The starting design is an antibody Fv set against the NifU C-terminal domain-containing protein of the NIF iron-sulfur cluster assembly system from Myxococcia.

Target sequence: MQQVIDDVLNPLLQKDASSIELLDVGEDEVVVRVTGRAAFGVGSEYVRSGVIEAALRKVVGDDCTIRIEKAIPKVKRRS

Starting design: VH: EVQLVQSGAEVKKPGSSVKVSCKASGGTFSSVLASWVRQAPGQGLEWMGGIIIVFGTTNYAQKFQGRVTITADESTSTAYMELSSLRSEDTAVYYCARGANSSRGFEIWGQGTLVTVSS VL: NFMLTQPHSVSESPGKTVTISCTRSSGNKIGHNIYWYQQRPGSAPTTVIYRGDKRPSGVPDRFSGSIDSSSNSASLTISGLKTEDEADYYCQSFDMLTLQWVFGGGTKLTVL

All structures and outcomes here are computed, and none is measured. Numbering runs sequentially along each chain, without an antibody scheme. Binder residues are marked VH or VL, and unmarked residues belong to the target.

In CDR-H2, VH F55 lies against the helical residues V4, V8, A55 and V59, with VH I52 also touching V59. CDR-H3 follows V59 through G61. The light chain reaches the target's N-terminus, where VL M96 and VL L97 form backbone hydrogen bonds, and the acidic loop at E27, which meets VL N33 and VL R51.

Q: How does VL Y50R + VL M96Y compare with the start?

A: It is predicted to bind worse. Framework residue VL Y50 only grazes D63, and arginine finds no lasting partner. In CDR-L3, VL M96 bonds to the M1 backbone and rests on V25 and V60. Tyrosine keeps V60 but trades the others for E27, C64 and a hydrogen bond to D28. Heavy-chain bonds to Q3 and V60 also disappear. This variant alone cannot divide the blame, and the start remains the running best.

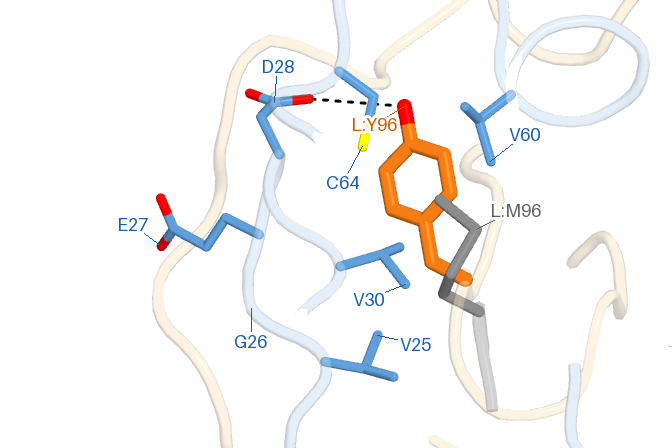
VL M96Y near V25, E27, D28, V60 and C64, with the old side chain gray, the new one orange and target residues blue. The close-ups each come from a single predicted structure, whose polar contacts are dashed; the discussion ignores those that don't recur across predictions.

Q: What does VH S102V do in CDR-H3?

A: It is predicted to be beneficial and becomes the running best. Serine's side-chain hydrogen bond to the V59 backbone goes, but the bond between the two backbones survives, and valine nestles against V59 and V60. VL N33 also gains a backbone bond to E27. A small hydrophobic group probably suits these valines better than a hydroxyl does.

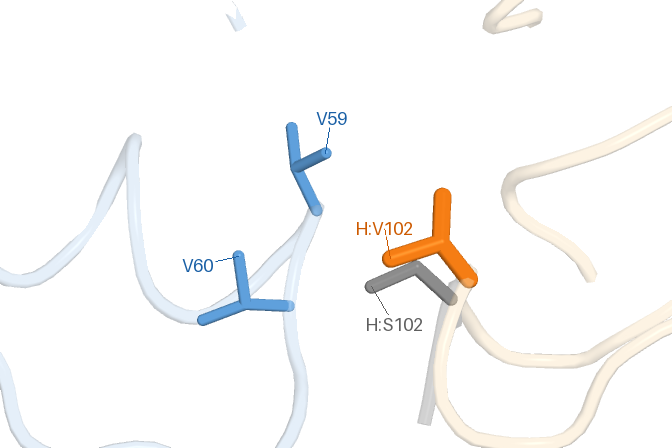
VH S102V beside V59 and V60.

Q: What about VL M96Y by itself?

A: The calculation disfavors it, so methionine stays. Tyrosine touches more of the target, including V30 and C64, and hydrogen-bonds to D28. However, the M1 backbone bond is lost, as are the backbone bonds from VL G31, VL H32 and VL N33 to E27. The ring may displace its neighbors at a cost that new bonds from VH S103 do not repay.

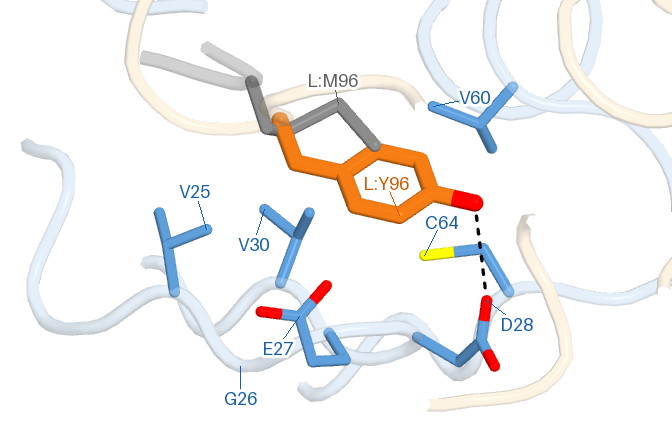
VL M96Y among V25, E27, D28, V30, V60 and C64.

Q: How does VH N59Q + VL Q100I fare?

A: The pair is superior by the score, and both replacements carry forward. In CDR-H2, asparagine hardly reaches Q3, whereas glutamine, one methylene longer, hydrogen-bonds to it. VL position 100 in CDR-L3 has no persistent target contact before or after. The added reach is a plausible explanation, though neither replacement is tested alone.

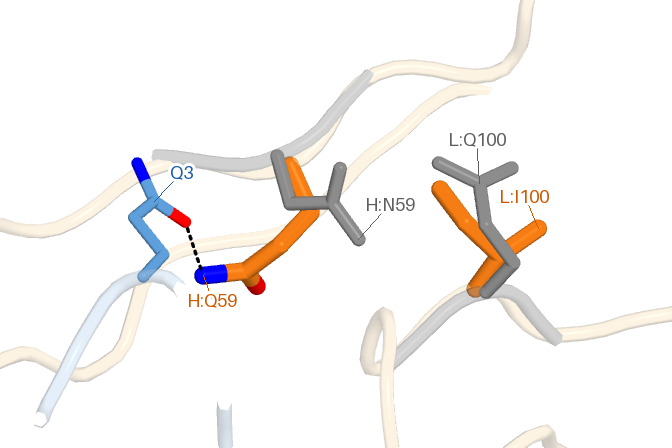
VH N59Q + VL Q100I, shown with Q3.

Q: What happens with VH S103E in CDR-H3?

A: It is predicted to be deleterious and is dropped. Serine hydrogen-bonds to the V60 backbone. Glutamate bonds to the backbones of D62 and D63 instead, bringing its negative charge close to that of D63, while VL R51 loses its bond to E27. Repulsion probably contributes.

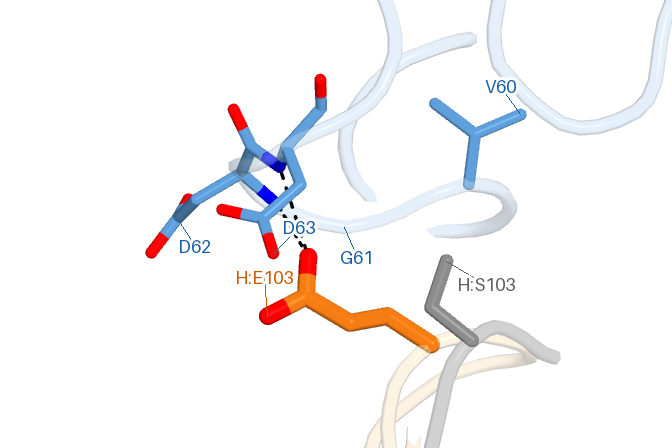
VH S103E alongside V60, G61, D62 and D63.

Q: Does VL L97K in CDR-L3 change anything?

A: It is predicted to be neutral, and leucine is retained. Lysine preserves the backbone bonds to M1 and Q2 and the contact with V25, and also leans on Q2. This position seems to work largely through its backbone, with lysine's long hydrocarbon stem standing in for leucine.

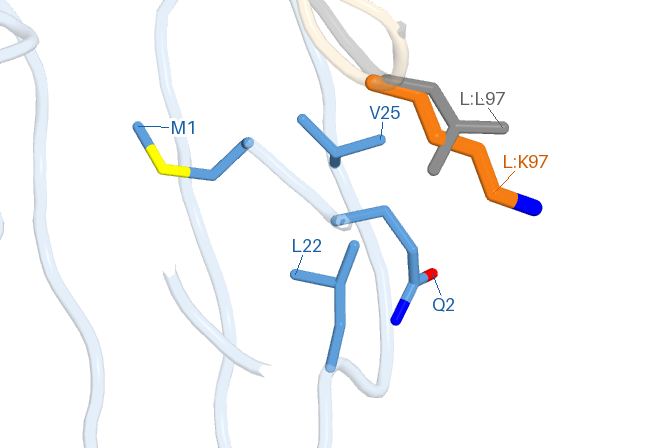
VL L97K with M1, Q2, L22 and V25.

Q: Where does VH Q59Y rank?

A: It is about level with the running best, which keeps glutamine. Tyrosine exchanges the hydrogen bond to Q3 for packing against the same residue, suggesting that either way of engaging Q3 serves.

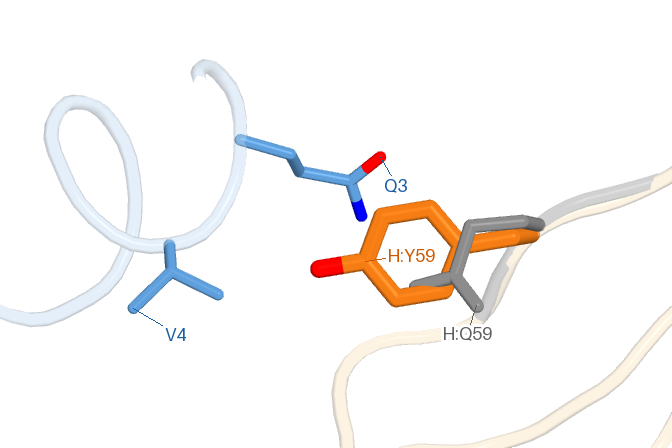
VH Q59Y next to Q3 and V4.

Q: What comes of VH T57N + VH A100Q?

A: The calculation has no real preference, so neither is adopted. Asparagine rests on Q3 from CDR-H2 as threonine does, and VH position 100 in CDR-H3 only brushes K58 with either side chain.

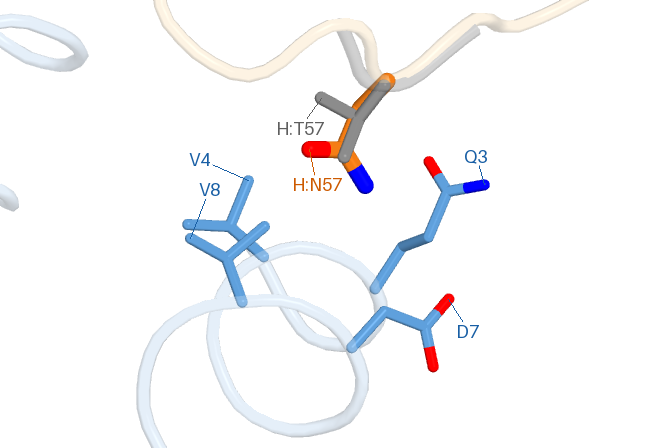
VH T57N near Q3, V4, D7 and V8.

Q: How does VL I30H in CDR-L1 perform?

A: It is predicted to bind about as well, and the running best stands. Both side chains make only glancing contact with E27. Nearby, VL R24 gains a salt bridge to E27 and VL H32 a hydrogen bond to D28, yet these additions bring no evident advantage.

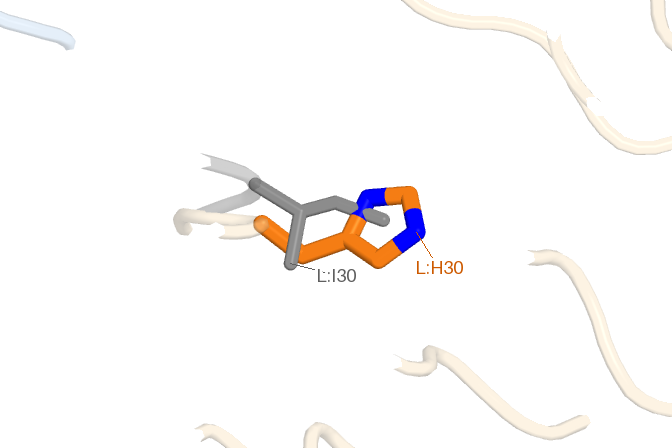
VL I30H, with no target residue close enough to draw.

Q: What is the effect of VL M96D?

A: It is predicted to bind far worse and is set aside. In the running best, methionine bonds to the M1 backbone and fits among M1, V25, E27 and V60. Aspartate touches only V25 and G26, and VH V102 loses its packing against V59. A short, charged group is probably ill suited to a hydrophobic site bordered by acidic residues.

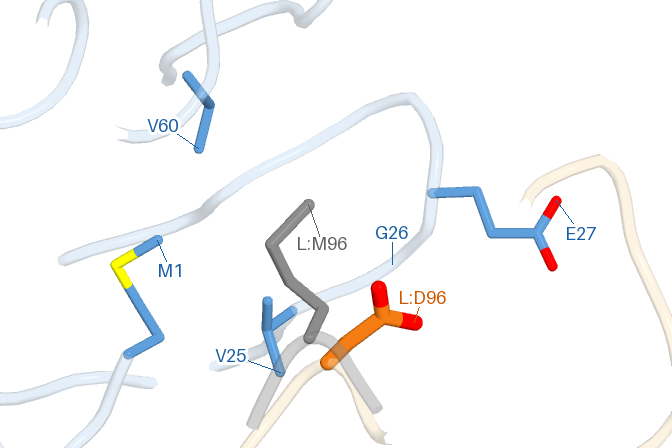
VL M96D amid M1, V25, G26, E27 and V60.

Q: And VL M96F?

A: This is strongly disfavored by the calculation too. Phenylalanine still contacts V25, E27 and V60, but it lets go of M1, and VL L97 comes off V25. Hydrophobicity alone appears insufficient. Tyrosine, aspartate and phenylalanine all forfeit the M1 backbone bond, suggesting that flexible methionine fills this space while letting the backbones meet.

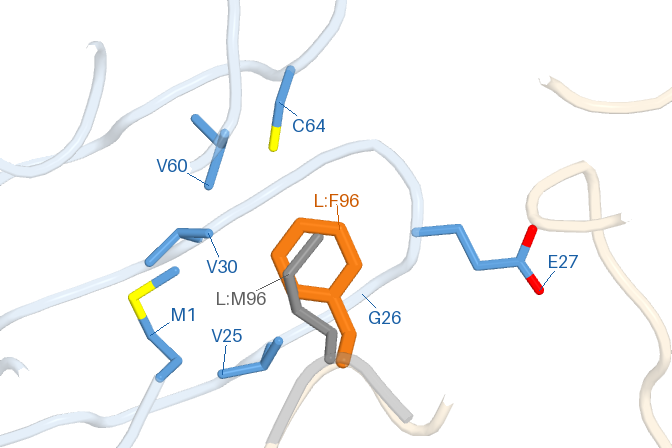
VL M96F surrounded by M1, V25, E27, V30, V60 and C64.

Q: What does VH V32I do in CDR-H1?

A: The predicted effect is neutral, so valine remains. Both residues lie against K58, and the extra carbon finds no new partner.

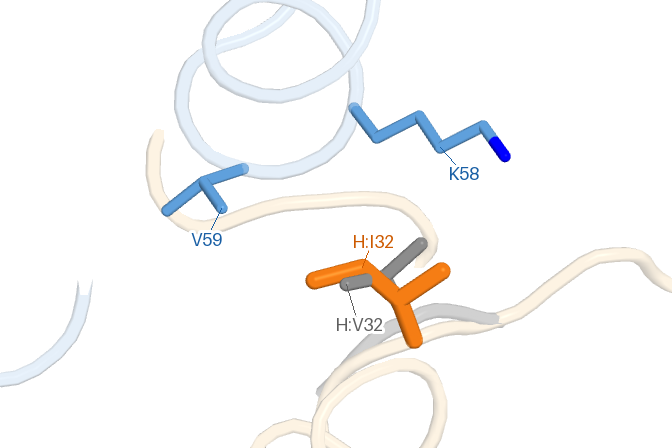
VH V32I beside K58 and V59.

Q: How does VL G31R in CDR-L1 compare?

A: It is predicted to bind better and joins the running best. Arginine makes the same backbone bond to E27 as glycine, and neighboring VL H32 gains a hydrogen bond to D28. That bond also appears in the neutral VL I30H variant, so the contacts do not fully explain the gain. Positive charge near the acidic loop, or a less flexible backbone, may help.

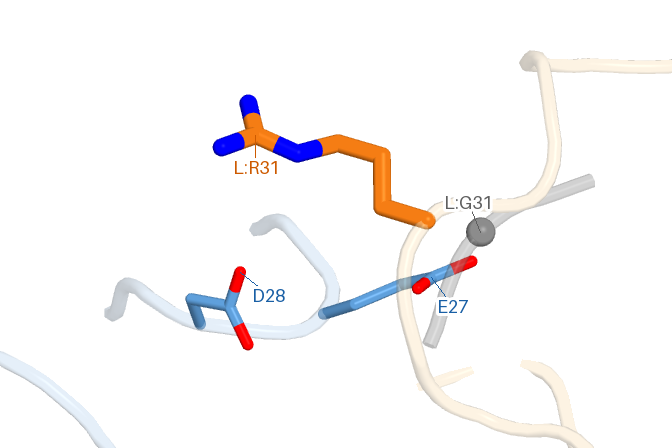
VL G31R with E27 and D28.

Q: What follows from VL L99G in CDR-L3?

A: It is far inferior by the score, and leucine stays. Leucine sits against M1, while glycine has no stable target contact. VL M96 picks up packing on M1, apparently too little to compensate. Lost hydrophobic contact and a looser loop are both plausible causes.

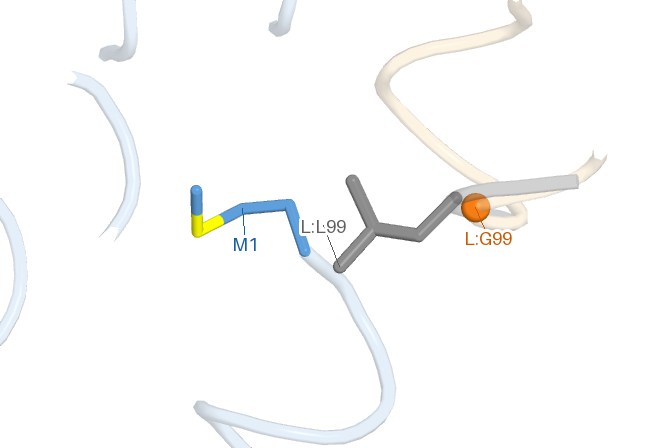
VL L99G near M1.

Q: How does VL R31K + VL R51D turn out?

A: It is predicted to be deleterious, and neither replacement is kept. Lysine holds the backbone bond to E27 and adds packing there. In CDR-L2, aspartate gives up arginine's bond to the E27 backbone and its salt bridge with D28, and sits near the like-charged D63. VH S103 also loses its bond to V60. The charge reversal is the likelier cause, though it is not isolated.

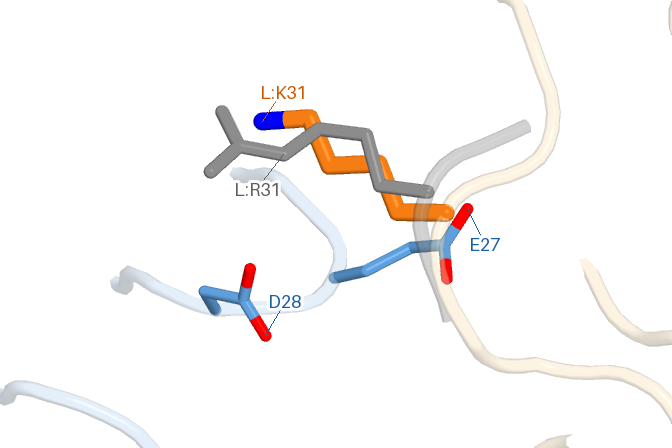
VL R31K beside E27 and D28.

The best design overall carries VH N59Q + VH S102V + VL G31R + VL Q100I. It is predicted to bind far better than the start, and its interface is modelled with confidence.

Final design: VH: EVQLVQSGAEVKKPGSSVKVSCKASGGTFSSVLASWVRQAPGQGLEWMGGIIIVFGTTQYAQKFQGRVTITADESTSTAYMELSSLRSEDTAVYYCARGANVSRGFEIWGQGTLVTVSS VL: NFMLTQPHSVSESPGKTVTISCTRSSGNKIRHNIYWYQQRPGSAPTTVIYRGDKRPSGVPDRFSGSIDSSSNSASLTISGLKTEDEADYYCQSFDMLTLIWVFGGGTKLTVL

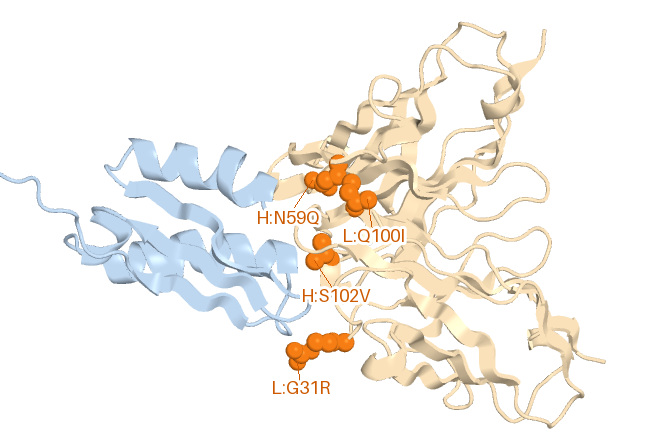
The final complex, with the target pale blue, the binder pale orange and side chains that differ from the start as orange spheres.

For this target, the predictions favor hydrophobic packing tied down by backbone hydrogen bonds. VH I52 and VH F55 cover the helical patch, although neither is varied here, and valine is preferred to serine at VH position 102, beside V59. At the N-terminus, the calculation favors flexible VL M96 and bulky, nonpolar VL L99, while VL position 97 keeps its backbone bonds with leucine or lysine. Glutamine and tyrosine both serve at VH position 59, where they reach Q3.

Around the acidic loops, the favored design has arginine at VL positions 31 and 51 and a small, uncharged serine at VH position 103. The predictions argue against negative charge near D63, a ring or an aspartate in place of VL M96, and removal of the VL L99 side chain.